Variants of a minibinder against Bacillus tRNA-Val4

The starting design was an 81-residue minibinder against a Bacillus protein annotated as tRNA-Val4, whose sequence here may cover only one domain.

Target sequence: MKYTYRIYEGPLNTLMIELPEKISLVADLLEDDIHSNHGIQYLDKVLNRELDFLEISGNSCNLEIQADYTKILHRFYEDGENTCEIETIELKNLMLVWLAEYENHLRNRDSN

Starting design: NLIEEVQLRSPGGLSATLKSDGEVRLEYEFGKKATKEQKIEFLKQAFAKIEKVAAKVKDKKLRADVERSAGIVYNMILKLQ

The two are predicted to dock like this:
Amino acid sequence: MKYTYRIYEGPLNTLMIELPEKISLVADLLEDDIHSNHGIQYLDKVLNRELDFLEISGNSCNLEIQADYTKILHRFYEDGENTCEIETIELKNLMLVWLAEYENHLRNRDSN
Amino acid sequence: NLIEEVQLRSPGGLSATLKSDGEVRLEYEFGKKATKEQKIEFLKQAFAKIEKVAAKVKDKKLRADVERSAGIVYNMILKLQ
């Protein structure tokens, strides 16, 4: 994996992720929008060349998915720091590690 | 499914839908003149509505899922402030 990360527990027993500043909007995407394998399925449709392009919207972010890069737009931020780009395969790698830890987090909360 | 879809409408044409699997899905369009404060107010209204839905859910596991969705919206508010 190209990008380092740290996953930790935030307020109200939520799961949070710390990422390098240049892709910090990916942390918002994962935390607010990515809670099932649907995100992986969308990336795979483009990575597997089933689609050339796919645009999806979540709670906080809009994704413009291409095979090489994905553009992320945060829909609540108003200044010029509301977008970033990330390699689509690296976004998938981050989604996979996030979802594995997210599922563990939910299992631990439900065990009581 | 035990949770019905709940729609919110607020100034600026904003809406939110709570899905049957307990996951919140916000569906909204901000007008070009929507301020950060109006966006935060929308999220506060969504949080309050999700909390009201959670209070009506009898199944403890499903209620916990709805409350998790409220927590996600709450954290969105915190990150904007």
């Amino acid at each position: 994996m190209k990008y380092t990360y740290r996953i930790y527990e935030g307020p109200l027993n939520t799961l949070m992720i710390e990422l390098p500043e240049k892709i910090s909007l990916v942390a918002d995407l994962l935390e607010d929008d990515i809670h099932s394998n649907h995100g992986i399925q969308y990336l795979d449709k483009v990575l597997n060349r089933e689609l050339d392009f796919l645009e999806i919207s979540g709670n906080s972010c809009n994704l413009e998915i291409q095979a090489d890069y994905t553009k992320i737009l945060h829909r609540f931020y108003e200044d010029g720091e509301n977008t970033c780009e990330i390699e689509t395969i690296e976004l998938k790698n981050l989604m996979l590690v996030w979802l594995a830890e997210y599922e563990n987090h939910l299992r631990n909360r439900d065990s009581n | 499914n035990l949770i019905e879809e709940v729609q919110l409408r607020s100034p600026g044409g904003l809406s939110a839908t709570l899905k049957s699997d307990g996951e919140v899905r916000l569906e909204y369009e901000f007008g070009k003149k929507a301020t950060k404060e109006q966006k935060i107010e929308f999220l506060k209204q969504a949080f309050a509505k999700i909390e009201k839905v959670a209070a009506k859910v009898k199944d403890k596991k499903l209620r916990a899922d709805v409350e998790r969705s409220a927590g996600i919206v709450y954290n969105m508010i915190l990150k904007l402030q």

All structures and binding effects described here were predicted computationally, and none is an experimental finding.

The binder met the target mainly through strand 3 and two helices. On the strand, Leu26 and Tyr28 lay against target loops carrying Asn59, Arg75 and Phe76, while Lys39 and Leu43 of helix 1 also touched Phe76. Helix 2 ran from Arg68, near the target's Tyr102, Leu106 and Arg109, to Lys79, which faced the target's Asp28, Glu31 and Asp32, and Leu80, which rested on its Phe76 and Tyr77.

1. Evaluated Tyr28Gln. This binder was predicted to bind about as strongly as the running best, the starting design. On strand 3, the tyrosine had hydrogen-bonded to the target's Arg75 and Asn59 backbone and lain against Arg75 and Phe76. Glutamine only grazed Arg75, which suggested that the tyrosine's contacts brought little net benefit. The edit was not kept.

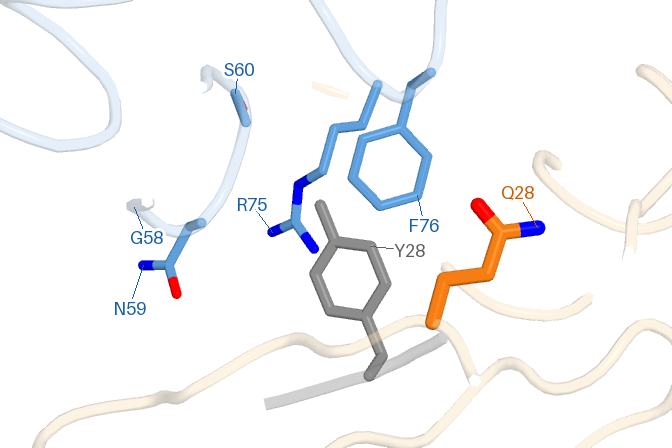
Tyr28Gln, with the old side chain in gray, the new one in orange, and target residues including Asn59, Arg75 and Phe76 in blue. Throughout, dashed lines are the polar contacts of just the one model drawn; only those that persist from model to model count as bonds in the text.

2. The Met76Thr variant was predicted to bind the target far worse. Met76 had reached from helix 2 to the target's Asp32, Asn59, Ser60 and Phe76, and with threonine the binder could not be placed reliably. A short, branched side chain probably could not fill that space, and threonine also suits helices less well. Met76 stayed.

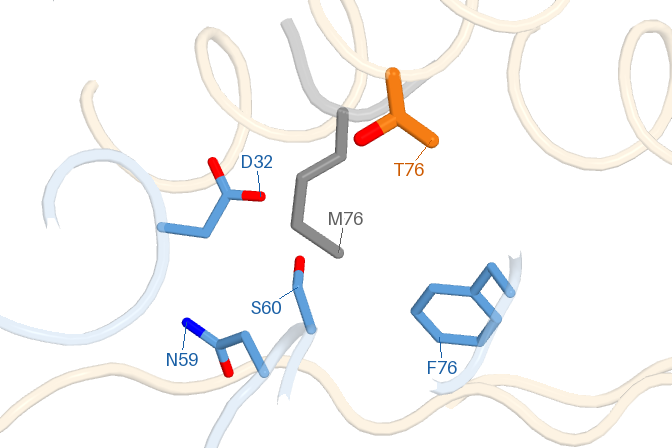
Met76Thr beside target residues Asp32, Asn59, Ser60 and Phe76.

3. Binding was assessed for Tyr74Ile; in the model, the variant bound less strongly than the running best. Tyr74, on helix 2, had rested against the target's Leu12, and the variant had no dependable binding arrangement. Isoleucine is hydrophobic too, so the ring's reach or flat shape may have mattered. The tyrosine was retained.

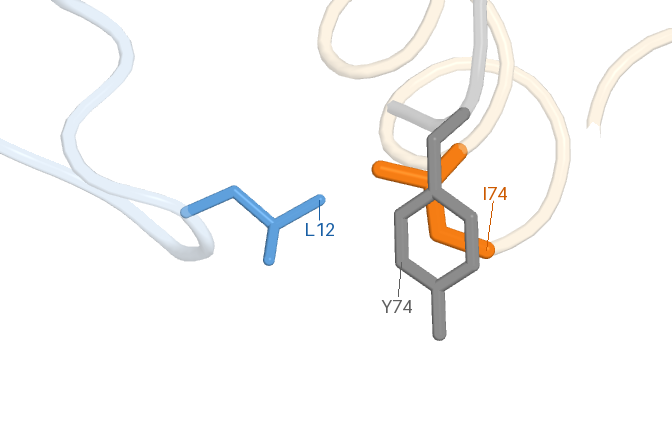
Tyr74Ile with the target's Leu12.

4. Predicted affinity after Lys79Tyr: greatly reduced. Near the end of helix 2, lysine had formed salt bridges with the target's Asp28, Glu31 and Asp32. The variant yielded no trustworthy complex, plausibly because a bulky neutral ring left this acidic cluster without a countercharge. The edit was dropped.

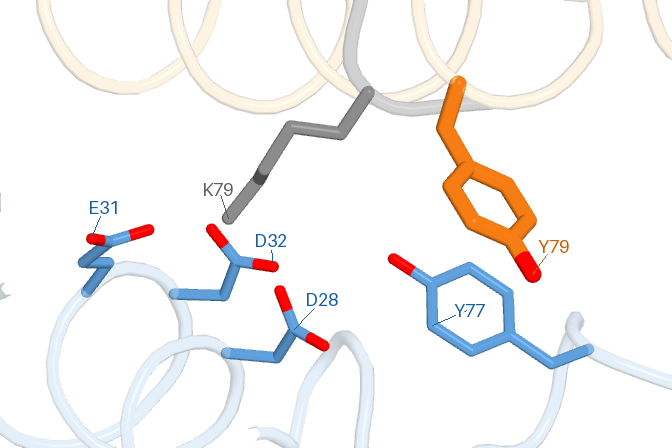
Lys79Tyr among target residues Asp28, Glu31, Asp32 and Tyr77.

5. Evaluated Leu26Tyr. Modelled binding was much weaker than for the running best. Leu26, on strand 3, had nestled against the target's Asn59 and hydrogen-bonded to it through the backbone. The variant's placement was uncertain, but the larger ring may have held the strand too far from the target loop. Leu26 stayed.

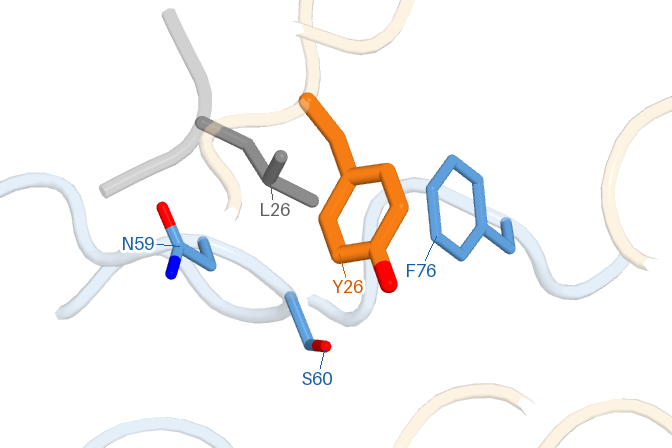
Leu26Tyr near target residues Asn59, Ser60 and Phe76.

6. The Leu43Trp variant was expected to bind far worse. Leucine had given helix 1 a hydrophobic contact with the target's Phe76, and no convincing complex emerged with tryptophan. Its double ring was probably too large for the space beside Phe76, and the edit was set aside.

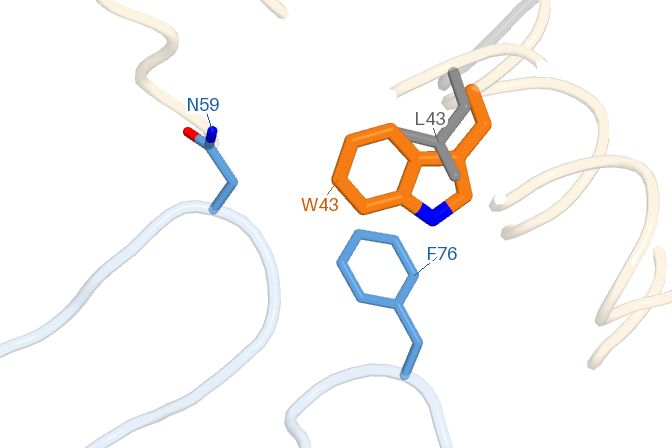
Leu43Trp laid onto the earlier design's pose, with target residues Asn59 and Phe76.

7. When Leu80Met was assessed, its computed binding roughly matched that of the running best. At the end of helix 2, methionine kept leucine's contact with the target's Phe76 but lost Tyr77, and binder Ile72 no longer touched target Asp32. Another hydrophobic side chain of similar size seemed adequate, though it offered no gain, and Leu80 remained.

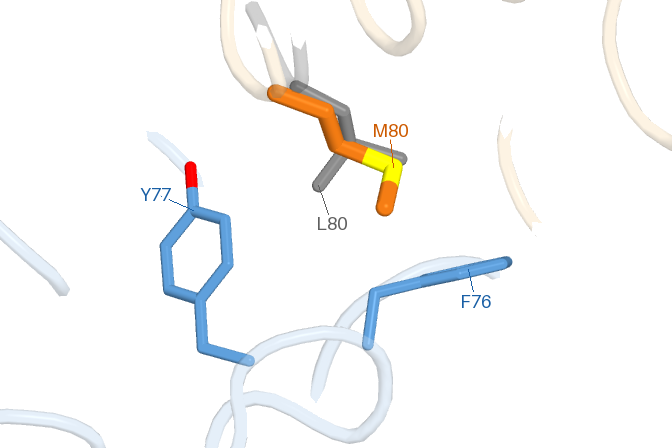
Leu80Met beside the target's Phe76 and Tyr77.

8. Predicted affinity after Tyr28Asp: reduced. Where tyrosine had engaged the target's Asn59, Arg75 and Phe76, aspartate left the binder without a well-defined position. Since glutamine had been tolerated, loss of the ring alone was an unlikely cause. Aspartate's poor fit to strands, or the cost of partly burying a charge, may have outweighed any attraction to Arg75. The edit was not kept.

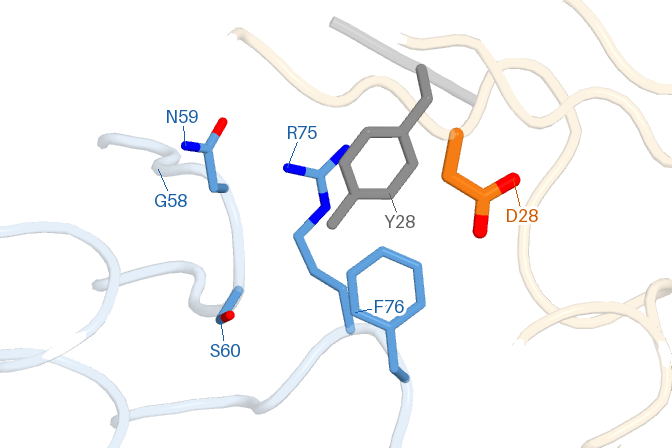
Tyr28Asp with target residues including Asn59, Arg75 and Phe76.

9. Evaluated Leu43Val. This binder was predicted to bind far more weakly than the running best. No reliable complex was obtained, but valine may have been too short to reach the target's Phe76 from helix 1 as leucine had. Together with the tryptophan result, this pointed to a narrow size requirement. Leu43 stayed.

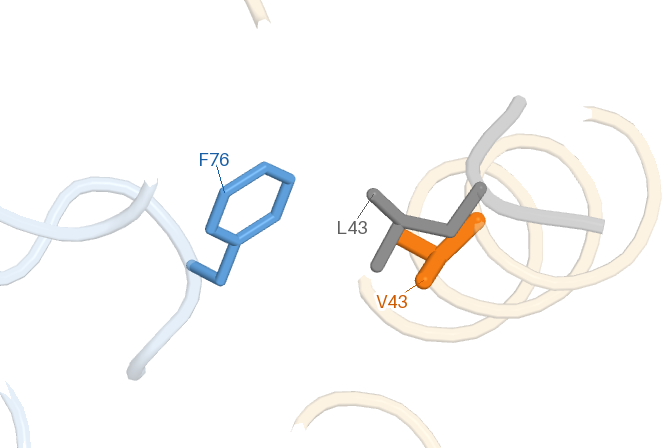
Leu43Val next to the target's Phe76.

10. The Arg68Tyr variant bound the target far better in the model. On helix 2, arginine had hydrogen-bonded to the target's Tyr102 and touched Leu106, but it sat near the like charge of Arg109. Tyrosine fitted against the target's Thr14, Tyr102 and Leu106 and hydrogen-bonded to its Leu15 backbone. Nearby, binder Asp65 gained a salt bridge with Arg109, binder Ala64 came against the same residue, and binder Lys61 met target Asp110. Relief of repulsion and a well-fitting ring probably both helped. This variant became the running best.

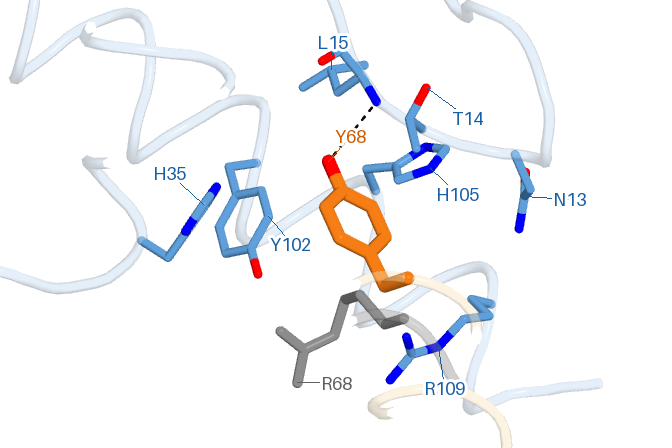
Arg68Tyr with target residues including Thr14, Leu15, Tyr102 and Arg109.

11. Binding was assessed for Tyr68Thr; the variant was predicted to bind less strongly than the running best. Threonine hydrogen-bonded to the target's Arg109 but gave up the ring's contacts with Thr14, Leu15, Tyr102 and Leu106. Binder Lys61 now formed a salt bridge with target Asp110, while binder Val24 and Ile72 lost their respective contacts with Asn59 and Asp32. Merely avoiding a positive charge appeared insufficient to match tyrosine, which was retained.

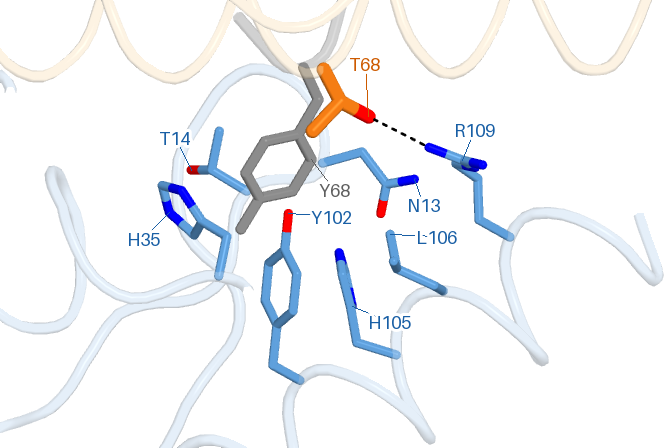
Tyr68Thr near target residues including Thr14, Tyr102, Leu106 and Arg109.

12. Computed affinity after Tyr68Asp: reduced. Aspartate made a salt bridge with the target's Arg109 in place of tyrosine's packing and its bond to the Leu15 backbone. Among other shifts, binder Ala64 lost its backbone hydrogen bond to Arg109, and binder Asn75 gained one to the backbone of target Pro11. As with threonine, engaging Arg109 apparently did not repay the loss of the ring. Tyr68 stayed.

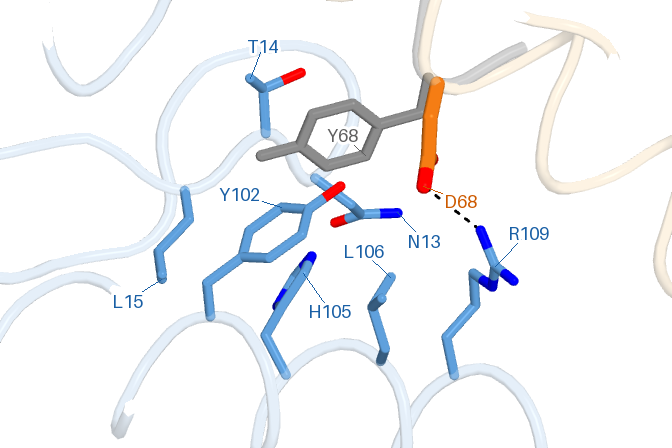
Tyr68Asp with target residues including Leu15, Tyr102, Leu106 and Arg109.

13. Evaluated Tyr28Thr. This binder was predicted to bind more strongly than the running best. With Tyr68 in place, Tyr28 had only leaned on the target's Arg75; threonine kept that contact and added a hydrogen bond. Binder Lys33 gained a salt bridge with target Asp79, and binder Phe42 met target Phe76 as binder Leu14 left it. Threonine's compact, branched shape favors strands, which might explain its advantage over glutamine and aspartate, although those were tried before Arg68Tyr. The edit was carried forward alongside Tyr68.

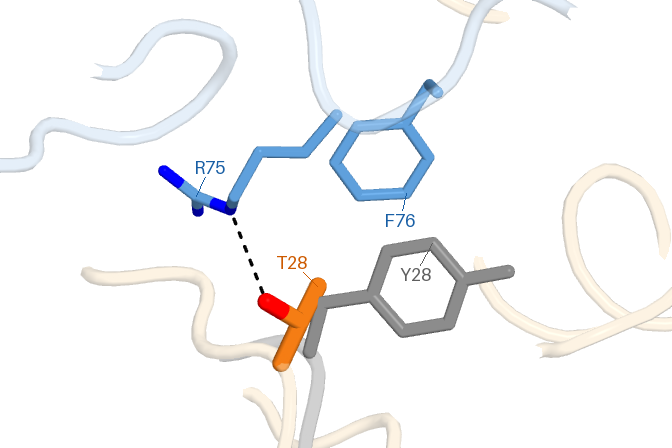
Tyr28Thr beside target residues Arg75 and Phe76.

14. The Arg9Val variant was expected to bind about equally well. Neither side chain at this strand 1 position made lasting contact with the target, which probably explained why removing a charge mattered so little. Binder Thr28 lost its packing against target Arg75 without evident cost. The running best was unchanged.

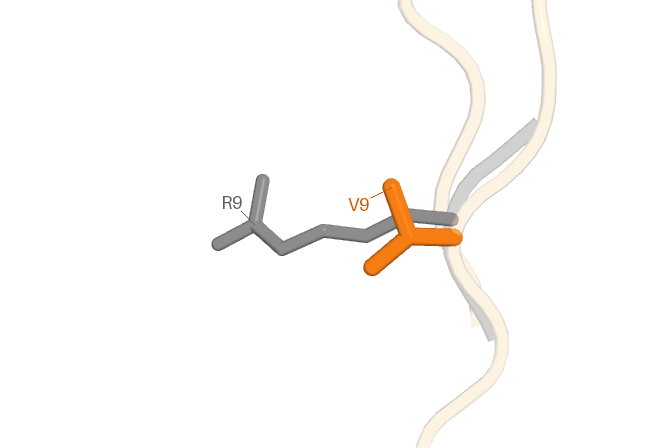
Arg9Val, with no target residue close enough to be drawn.

15. When Val24His was assessed, modelled binding was far weaker than for the running best. On strand 3, histidine preserved valine's backbone hydrogen bond to the target's Asn59, touched His35 and hydrogen-bonded to Tyr102. Other contacts appeared too, but binder Leu26 lost its packing against target Asn59 and its backbone bond to Arg75, and binder Thr28 stopped packing against Arg75. The larger side chain may have shifted the strand at a cost that the new contacts could not cover. Val24 stayed.

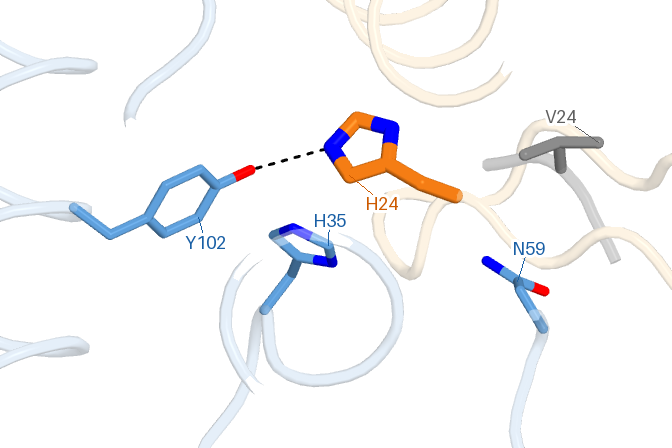
Val24His among target residues His35, Asn59 and Tyr102.

16. Predicted affinity after Glu27Arg: essentially unchanged. On strand 3, glutamate had only brushed the target's Arg75. Arginine hydrogen-bonded to the target's Gly58 backbone but brought a positive charge near Arg75, and the salt bridge from binder Lys33 to target Asp79 disappeared, as did Thr28's packing. The gain and losses may have cancelled, and the edit was not kept.

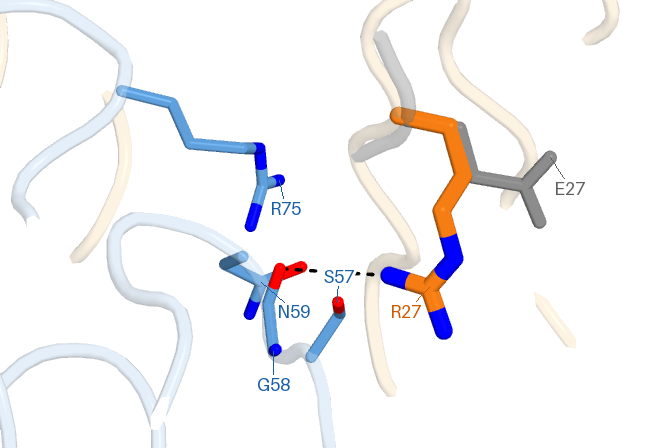
Glu27Arg near target residues Ser57, Gly58, Asn59 and Arg75.

17. Evaluated Arg25Gln. In the model, this binder bound about as strongly as the running best. Arginine had reached from strand 3 to hydrogen-bond with the target's Ser57 backbone, whereas glutamine made only a glancing contact with Asn59. That bond seemed to be worth little, perhaps because water could replace it. Arg25 remained.

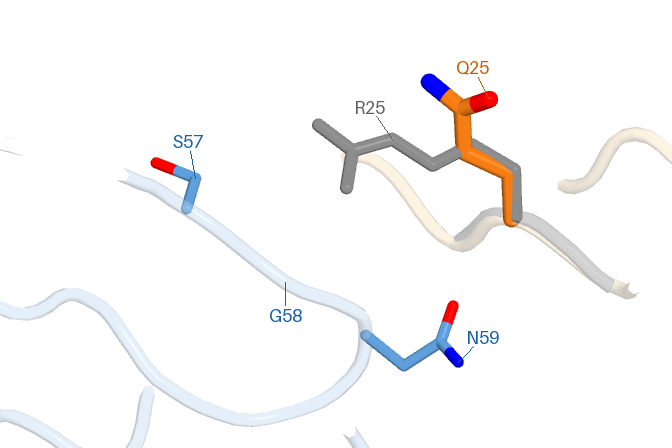
Arg25Gln with target residues Ser57, Gly58 and Asn59.

18. The Lys36Arg variant was predicted to bind about equally well. From helix 1, both side chains scarcely reached the target's Glu78. Exchanging one positive residue for another at the edge of the interface presumably changed little, and Lys36 was retained.

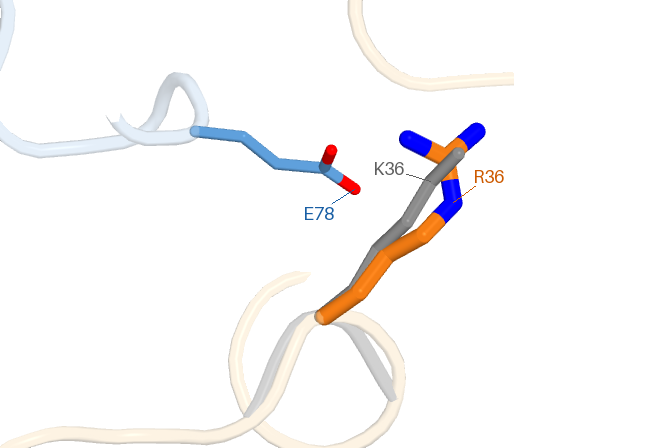
Lys36Arg beside the target's Glu78.

The best design overall carried Arg68Tyr+Tyr28Thr. It was predicted to bind far more strongly than the starting design, and its interface was modelled with confidence.

Final design: NLIEEVQLRSPGGLSATLKSDGEVRLETEFGKKATKEQKIEFLKQAFAKIEKVAAKVKDKKLRADVEYSAGIVYNMILKLQ

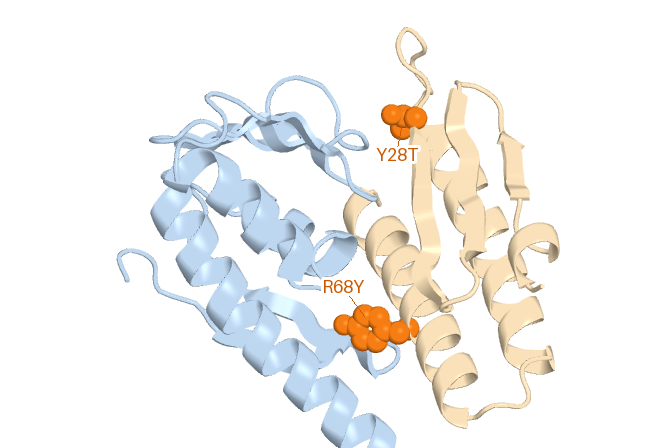
The whole final complex, with the target in pale blue, the binder in pale orange, and the changed side chains, Thr28 and Tyr68, as orange spheres.

The predictions favored a binder that surrounds the target's Phe76 with closely fitted hydrophobic side chains. On the binder, this meant leucine at 43, where both tryptophan and valine were costly, methionine rather than threonine at 76, and leucine or methionine at 80. Helix 2 did best with a positive Lys79 facing the target's Asp28, Glu31 and Asp32, an aromatic Tyr74 against its Leu12, and Tyr68 among its Thr14, Tyr102 and Leu106. At 68, tyrosine was preferred both to a positive charge beside the target's Arg109 and to short polar side chains that bonded to it.

Along binder strand 3, the predictions favored modest side chains compatible with backbone bonding to the target's Asn59 and Arg75: Val24, Leu26 and Thr28. They argued against larger rings at 24 and 26 and against aspartate at 28, while the edits tried at 9, 25, 27 and 36 made little difference. Added contacts alone did not ensure stronger predicted binding; preserving the fit of the strand and helices appeared to matter more.